# Side-chain chemistry at an antibody interface with SUMO2

A protein surface rich in carboxylates and amides poses a difficult chemical problem: its groups are well solvated, and a binder must replace the water it displaces with accurately placed partners. The site examined here, on mouse small ubiquitin-related modifier 2 (SUMO2), combined such acidic, polar loops with strands bearing an exposed arginine and phenylalanine.

Target sequence: MADEKPKEGVKTENNDHINLKVAGQDGSVVQFKIKRHTPLSKLMKAYCERQGLSMRQIRFRFDGQPINETDTPAQLEMEDEDTIDVFQQQTGG

Starting antibody Fv: VH: QVQLVQSGAEVKKPGASVKVSCKAFGYTFTIRYMHWVRQAPGQGLEWVGWILFGIGRTNYAQKFQGRVTMTRDTSISTAYMELSRLRSDDTAVYYCARREKNQPGFAIWGQGTMVTVSS VL: DIQMTQSPSSVSASVGDRVTIACRASESISNYLNWYQQRPGKAPQLLIYAASTLQSGVPSRFSGSGSGTDFTLTINSLQPEDFATYYCQQDLYPPLTFGGGTKLEIK

Co-folded model of the target and the binder:
């Protein structure tokens, strides 16, 4: 079952849902549809489940900055078709 | 097209504070992260920090923690950087800068604000 | 913090020369590397982002290469307007650190 289904309509649903891409360092891309006011942790969890990864193993960033669990697309001023980058989290430094 | 226009040059004494403004102009725009970068005379570029315009979240380089405060006024599309307890080595040009939408790198820069700290 | 080391700190060259500027990161930054040009008295201008992608309006004589820790900016057939200072910058993690700069001077 998909977590982020779009609402119907034309121009008005653009304000409620957006399509986001999650890009891995290997060039892979997974697409998600999410409401603008939903915490991005939901997207991050769904990505980890699809990829067989734990949230602790990877980091997510948008516009060059880390994404916090409670961040929403609206708070980060995300727009349709924006890309979230994913890469391995280093342990210890 | 977004343009960033900064406040004018400032001359300050050690121990004072300075507040530099950066106003964004454009027909339509989303600011997201407004960055501040400084450059002492004859020196390189040094990142100071950013403010996330919509919610006012900030991130400062450790060197400036406790002395810098970044704010914004969303109604006039203006970001501010205030640096307190000024020292002579804070003499620099202070730039605001941001990315273009969906593109890495600071493609958009203010003209710079010279802050001179001298006794 | 990710340290960025540029070399050389300055270079003298003539119009028409090929110039190569190196930038090294203290840890892998993949391709999260940008290059800026700064003419005297002006704000920096973005030349290259993502290690090798030219910013709109940048002449094709500029090119960038590298990935991981070692990056190069190349200027083919140097022009009078290219005499400036060049900075690399990592944008993988804050603080967004710059290299120390390379001043390109006319011979």
């Amino acid at each position: 079952m998909a977590d982020e289904k779009p609402k119907e309509g034309v121009k008005t649903e653009n304000n409620d849902h957006i399509n986001l891409k999650v890009a891995g360092q290997d060039g892979s891309v997974v697409q998600f549809k999410i409401k603008r006011h939903t915490p991005l942790s939901k997207l991050m969890k769904a990505y980890c489940e699809r990829q067989g990864l734990s949230m602790r193993q990877i980091r997510f960033r948008f516009d060059g900055q880390p994404i916090n669990e409670t961040d929403t697309p609206a708070q980060l001023e995300m727009e349709d078709e924006d890309t979230i980058d994913v890469f391995q989290q280093q342990t210890g430094g | 097209q977004v343009q960033l226009v900064q406040s004018g040059a400032e001359v300050k004494k050690p121990g004072a504070s300075v507040k530099v403004s950066c106003k964004a102009f454009g027909y339509t725009f989303t600011i997201r992260y407004m960055h501040w970068v400084r450059q002492a005379p004859g020196q390189g570029l040094e990142w100071v920090g950013w403010i996330l315009f919509g919610i006012g979240r900030t991130n400062y380089a450790q060197k400036f923690q406790g002395r810098v405060t970044m704010t914004r006024d969303t109604s006039i599309s203006t970001a501010y950087m205030e640096l307190s307890r000024l020292r002579s080595d804070d003499t620099a040009v202070y730039y605001c800068a941001r990315r273009e939408k969906n593109q890495p790198g600071f493609a958009i820069w203010g003209q710079g604000t010279m802050v001179t700290v001298s006794s | 913090d990710i340290q960025m080391t540029q070399s050389p700190s300055s270079v003298s060259a003539s119009v028409g020369d090929r110039v190569t500027i190196a930038c090294r990161a203290s840890e892998s930054i993949s391709n999260y590397l940008n290059w800026y040009q700064q003419r005297p008295g002006k704000a920096p201008q973005l030349l290259i982002y993502a290690a090798s992608t030219l910013q709109s309006g940048v002449p094709s004589r500029f090119s960038g290469s590298g990935s991981g820790t070692d990056f190069t900016l190349t200027i083919n057939s140097l022009q009078p307007e290219d005499f400036a200072t060049y900075y690399c910058q990592q944008d993988l993690y804050p603080p967004l650190t710059f290299g120390g700069g390379t001043k390109l001077e006319i011979k």

All structures and binding effects described here were computed rather than measured and, however plausible, remain predictions. Numbering is sequential along each chain. Binder residues are marked heavy or light, and all others belong to the target. Each variant carried a swap made in the template, the best design up to that point, and was compared with it.

## The acidic loop and the neighbouring strands

The first variant, heavy Asn102His, altered a CDR-H3 residue that only grazed target Asp82. Predicted binding was essentially unchanged, and the starting design remained the template. The histidine hydrogen-bonded to Asp82, but heavy Thr30 lost its bond to Glu79, so gains and losses may have cancelled.

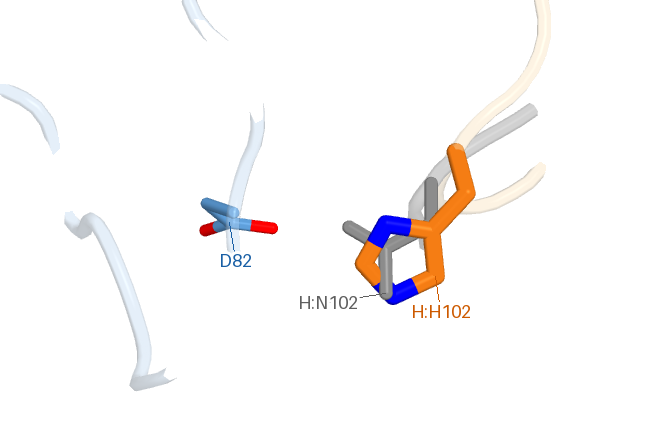
Heavy Asn102His beside target Asp82, with the old side chain in gray, the new one in orange and the target in blue. Dashes in these pictures mark polar contacts in a single prediction; the discussion ignores those that don't recur across predictions.

Heavy Arg32Val replaced a CDR-H1 arginine that lay against Phe62 and Glu77, hydrogen-bonded with Glu77 and formed a salt bridge with Asp82. Predicted binding was far weaker. No reliable arrangement of the complex emerged, plausibly because a short, neutral valine supplied neither the reach nor the charge to hold the acidic loop.

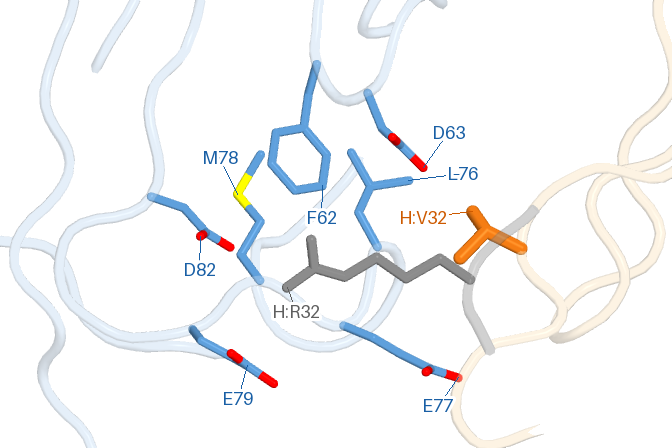
Heavy Arg32Val among target residues including Phe62, Glu77 and Asp82.

In CDR-L1, light Tyr32Glu exchanged a tyrosine that rested on Arg61 and hydrogen-bonded to both Arg61 and Asp85. The modelled interaction was about as strong as before, and the swap was not kept. A new salt bridge from the glutamate to Arg61 apparently made up for the tyrosine's contacts without surpassing them.

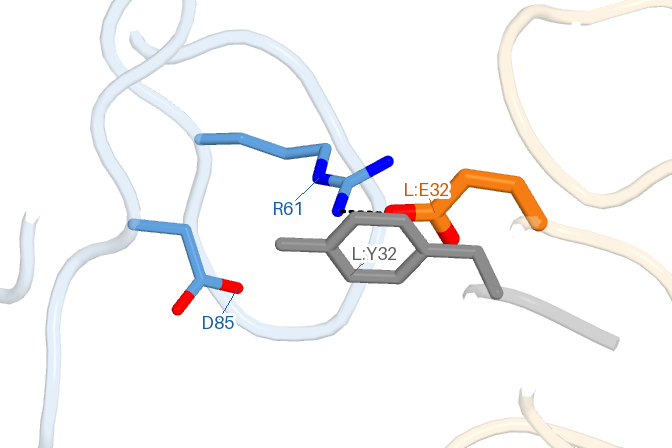
Light Tyr32Glu with target Arg61 and Asp85.

## The heavy-chain loops from helix to acidic patch

Heavy Ile55His changed a CDR-H2 residue lying against Gln75 in the target's helix. The modelled interface deteriorated. Histidine still met Gln75, although heavy Arg32 no longer packed against Glu77; the polar ring may have fitted this spot less well than an aliphatic side chain.

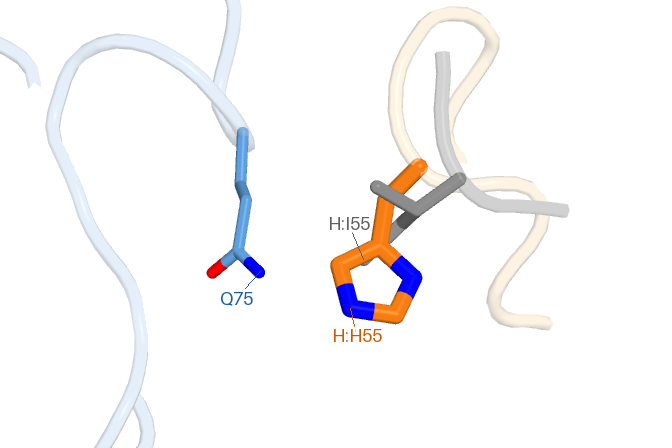
Heavy Ile55His beside target Gln75.

The ring replaced in heavy Tyr33Ser had covered Asp63 and Gln65. Predicted binding was reduced. Serine hydrogen-bonded to Asp63 and still touched Gln65, but the binder shifted and heavy Arg32 lost its hydrogen bonds with Glu77. The ring's bulk had probably helped to set the docking geometry.

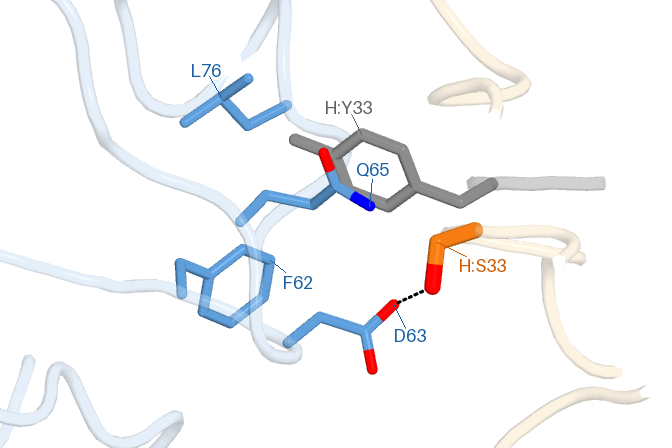
Heavy Tyr33Ser with target Phe62, Asp63, Gln65 and Leu76.

Heavy Lys101Arg exchanged a CDR-H3 lysine that lay along Glu79 and formed a salt bridge with it. Predicted binding was improved, and this variant became the template. Arginine paired with both Glu79 and Asp82 and hydrogen-bonded to the Asp80 backbone. Since the charge was the same, the benefit likely came from the broad guanidinium group, which can engage several acceptors at once.

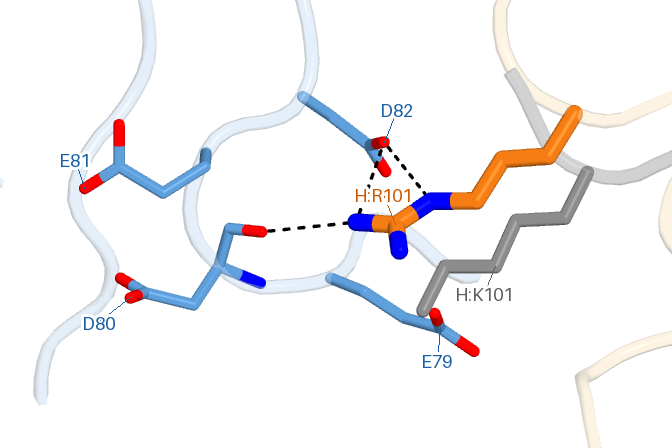
Heavy Lys101Arg at the target loop from Glu79 to Asp82.

Heavy Leu52Ala shortened a CDR-H2 side chain in contact with target Leu76. The modelled interaction got weaker. Alanine made no lasting contact, and the backbone of nearby heavy Gly54 lost its bond to Glu77, suggesting that the leucine had helped to seat the loop.

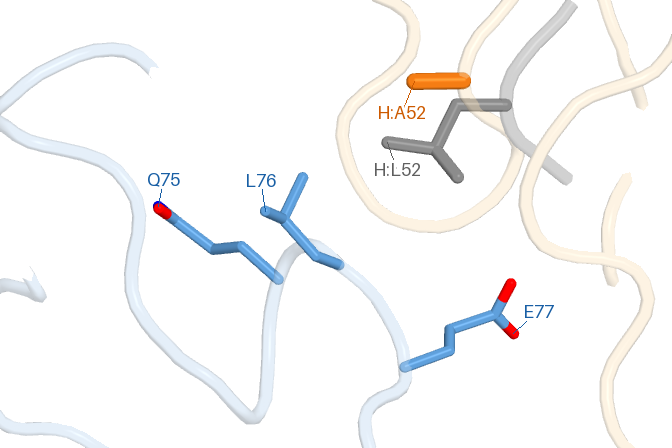
Heavy Leu52Ala facing target Gln75, Leu76 and Glu77.

Heavy Ile55Asn returned to the isoleucine that leaned on Gln75. Predicted binding was weaker. Asparagine preserved that contact and heavy Arg57 gained a bond to Asn68, but heavy Arg32 and heavy Gly54 lost contacts with Glu77. Together with the histidine result, this suggested a preference for a nonpolar side chain here.

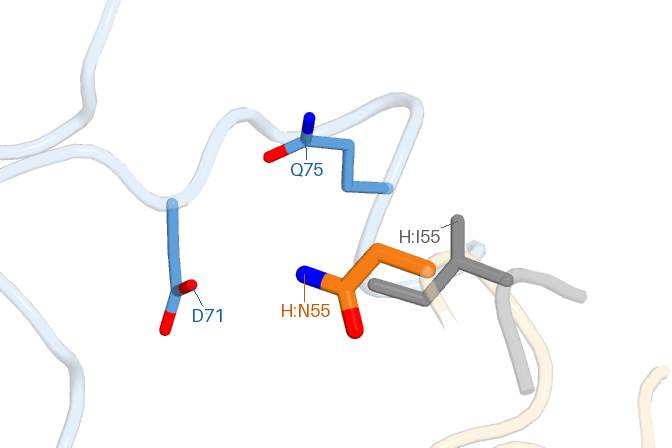
Heavy Ile55Asn with target Asp71 and Gln75.

The glutamate removed by heavy Glu100Leu had no persistent partner on the target. This swap left predicted binding about the same and was not carried forward. Leucine merely brushed Asp63, while heavy Arg101 lost its links to Asp80 and Asp82, perhaps offsetting any benefit of removing negative charge near an acidic surface.

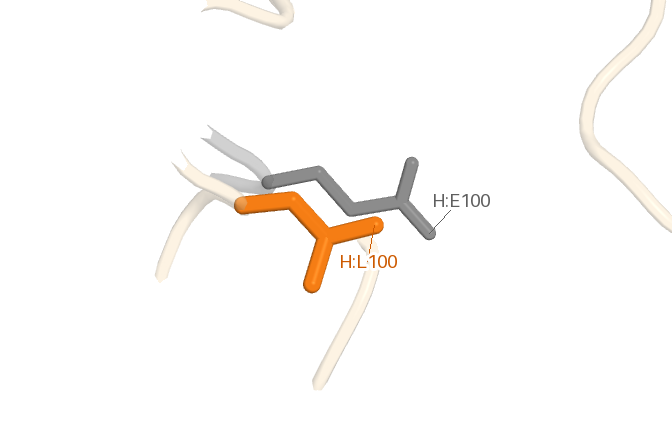
Heavy Glu100Leu, with no target residue near enough to be drawn.

Heavy Arg32Trp put an indole in place of the arginine that engaged Phe62, Glu77 and Asp82. Predicted binding was greatly reduced. As with valine, the binder could not be placed with confidence. Bulk seemed to be no substitute for a flexible, positively charged hydrogen-bond donor.

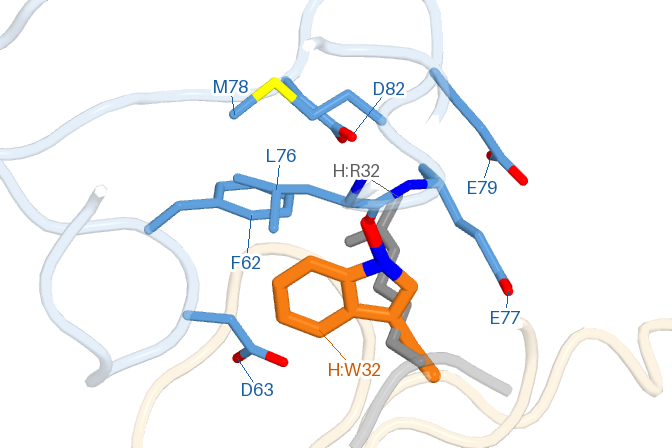
Heavy Arg32Trp among target residues including Phe62, Glu77 and Asp82.

Heavy Tyr33Phe removed only the hydroxyl from the ring lying over Asp63 and Gln65. Predicted binding was effectively unchanged, and the template kept its tyrosine. Phenylalanine packed against the same residues, which, set beside the serine variant, implied that the ring mattered more than its hydroxyl.

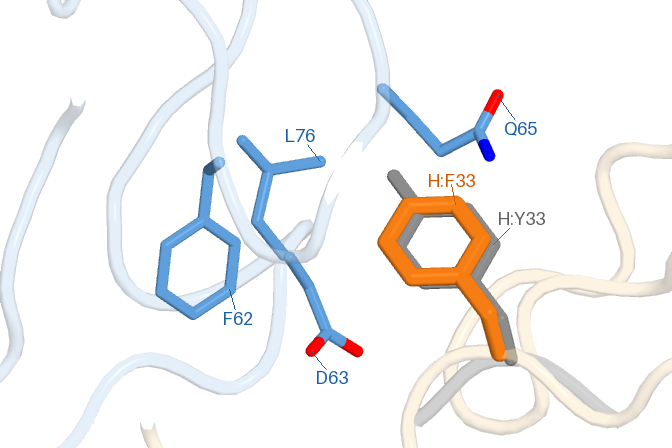
Heavy Tyr33Phe with target Phe62, Asp63, Gln65 and Leu76.

## Around target Gln65 and Asp82

In CDR-L3, light Pro94Asn replaced a proline in marginal contact with Gln65. The modelled interface improved, and the swap joined heavy Lys101Arg in the template. Asparagine hydrogen-bonded to Gln65, and heavy Arg32 gained packing against Asp63. Pairing one amide with another probably helped, although removing proline could also have relaxed the loop.

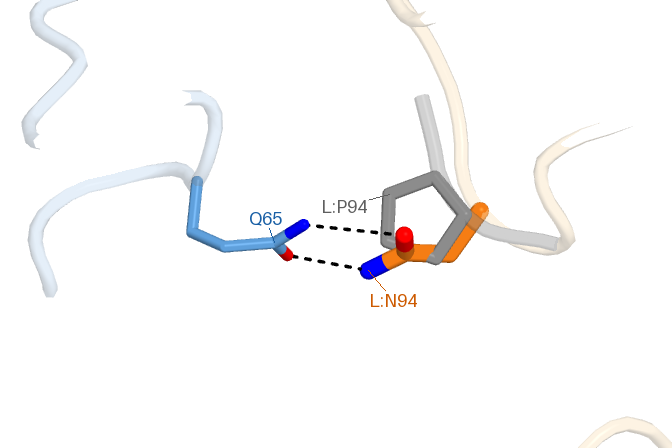
Light Pro94Asn beside target Gln65.

Heavy Asn102Lys altered an asparagine that, in this template, lay against Asp82 and hydrogen-bonded to it and to the Thr83 backbone. The variant showed weaker predicted binding. Lysine only skimmed Glu81 and Asp82, forming no salt bridge, so the added charge apparently did not repay the loss of well-placed hydrogen bonds.

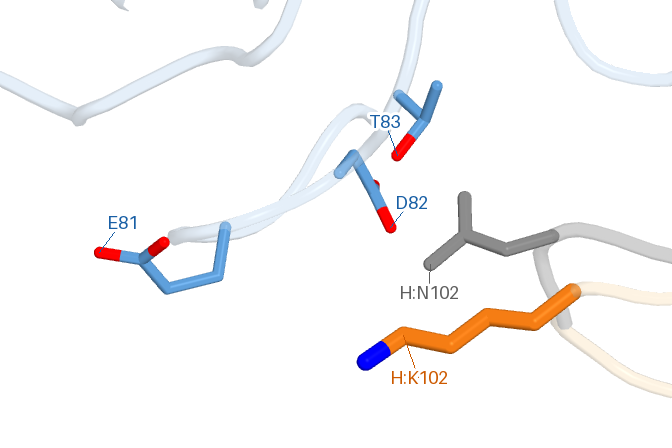
Heavy Asn102Lys with target Glu81, Asp82 and Thr83.

Heavy Trp50Asn exchanged a CDR-H2 tryptophan that both pressed against Gln65 and hydrogen-bonded to it. Predicted binding was slightly stronger, making this variant the template. Asparagine kept the hydrogen bond without the packing, so the large ring seemed dispensable. Contacts elsewhere were only lost, leaving the small gain unexplained.

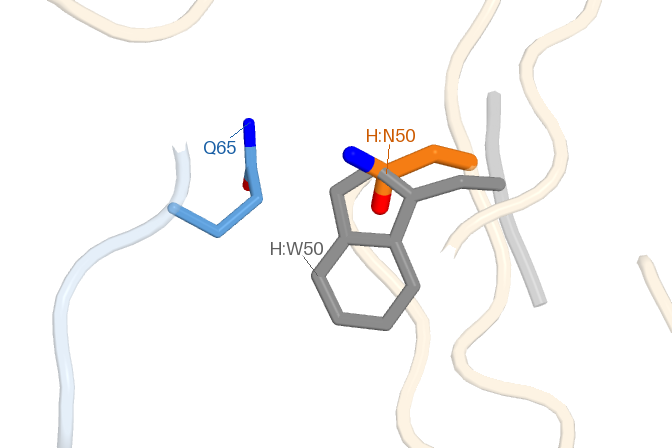
Heavy Trp50Asn beside target Gln65.

## Target Arg61 and the margins of the heavy-chain loops

Light Asp91Trp replaced a CDR-L3 aspartate whose backbone hydrogen-bonded to Arg61. The modelled interaction became weaker. The backbone bond survived, but light Tyr32 lost its packing against Arg61 and met Gln25, while heavy Arg32 lost its bond to the Glu77 backbone. Added bulk, or the loss of negative charge near Arg61, may have been responsible.

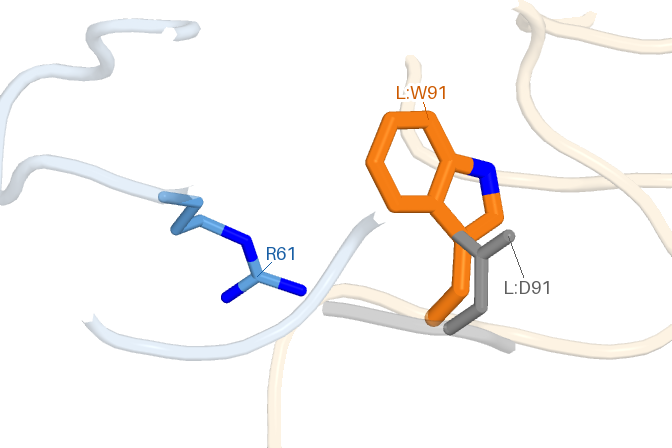
Light Asp91Trp beside target Arg61.

Heavy Ile31Leu reshaped a CDR-H1 side chain that scarcely reached Asp63. There was no appreciable change in predicted binding, and the template stood. Leucine found no stable partner, consistent with a peripheral position that tolerated either isomer.

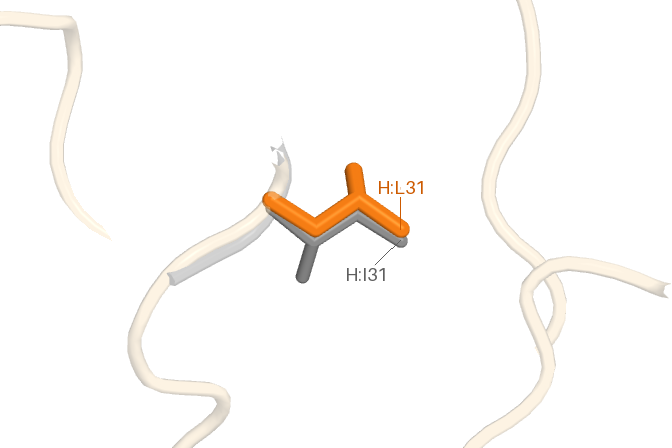
Heavy Ile31Leu, with no target residue within drawing range.

Heavy Asn102Lys was then made in the template containing heavy Asn50, where heavy Asn102 lay against Asp82 and Thr83 and bonded to the latter's backbone. Predicted binding was again reduced. Lysine made only glancing contact with Asp82, and new heavy-chain contacts with target Lys7 and Glu8 apparently did not compensate for the asparagine's close fit.

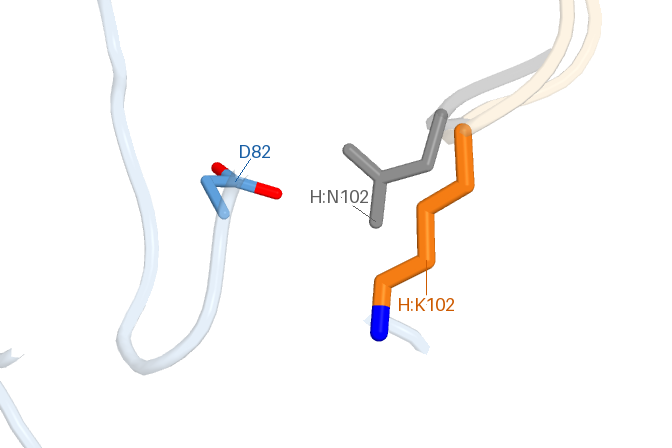
Heavy Asn102Lys near target Asp82, with the old binder superimposed on the new pose.

Heavy Leu52Phe enlarged a leucine that now only lightly touched Gln75 and Leu76. The modelled interface deteriorated. Although phenylalanine packed against Leu76, heavy Thr30 and heavy Arg32 lost contacts with Glu77. Since alanine had also been unfavourable, the position seemed to require an intermediate size.

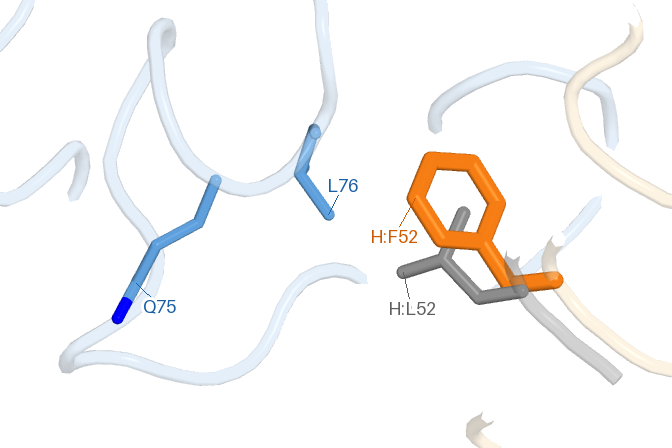
Heavy Leu52Phe facing target Gln75 and Leu76.

## The interface as a whole

The best design combined heavy Trp50Asn + heavy Lys101Arg + light Pro94Asn. Its predicted binding was far stronger than that of the starting Fv, and its interface was modelled with confidence.

Final sequences: VH: QVQLVQSGAEVKKPGASVKVSCKAFGYTFTIRYMHWVRQAPGQGLEWVGNILFGIGRTNYAQKFQGRVTMTRDTSISTAYMELSRLRSDDTAVYYCARRERNQPGFAIWGQGTMVTVSS VL: DIQMTQSPSSVSASVGDRVTIACRASESISNYLNWYQQRPGKAPQLLIYAASTLQSGVPSRFSGSGSGTDFTLTINSLQPEDFATYYCQQDLYNPLTFGGGTKLEIK

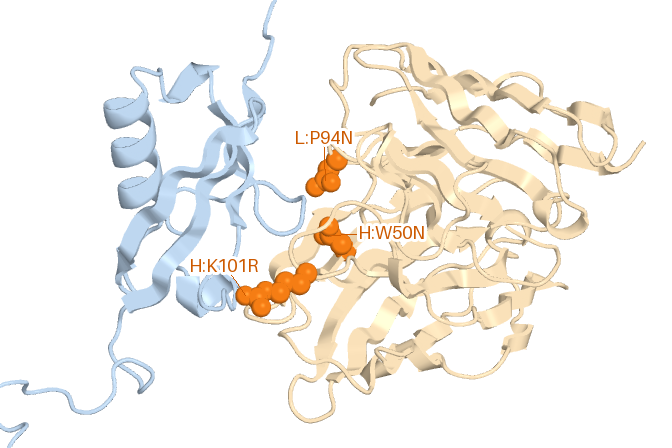
The whole final complex, with the target in pale blue, the binder in pale orange and the side chains that differ from the start as orange spheres.

Above all, the predictions favoured arginines facing the acidic loop from Glu77 to Asp82. Heavy Arg32 was the most sensitive residue tested, and arginine outperformed lysine at heavy position 101. Positive charge alone was not enough, since heavy position 102 accepted asparagine or histidine but disfavoured lysine. Around target Gln65, the preferred partners were small amides, at light position 94 and, by a slight margin, heavy position 50.

The modelled packing favoured an aromatic ring at heavy position 33, leucine at heavy position 52 and isoleucine at heavy position 55. Beside target Arg61, light position 32 accepted tyrosine or glutamate. Light Leu92 and light Tyr93 covered Phe87, and heavy Arg57 paired with Asp71, although no swap tested these positions.

The predictions argued against replacing heavy Arg32 with a neutral hydrophobe, stripping the ring from heavy Tyr33, resizing heavy Leu52, making heavy Ile55 polar or putting tryptophan at light position 91. Many unfavourable swaps also disturbed the heavy chain's hold on Glu77, so a new local contact was best judged alongside what it displaced elsewhere.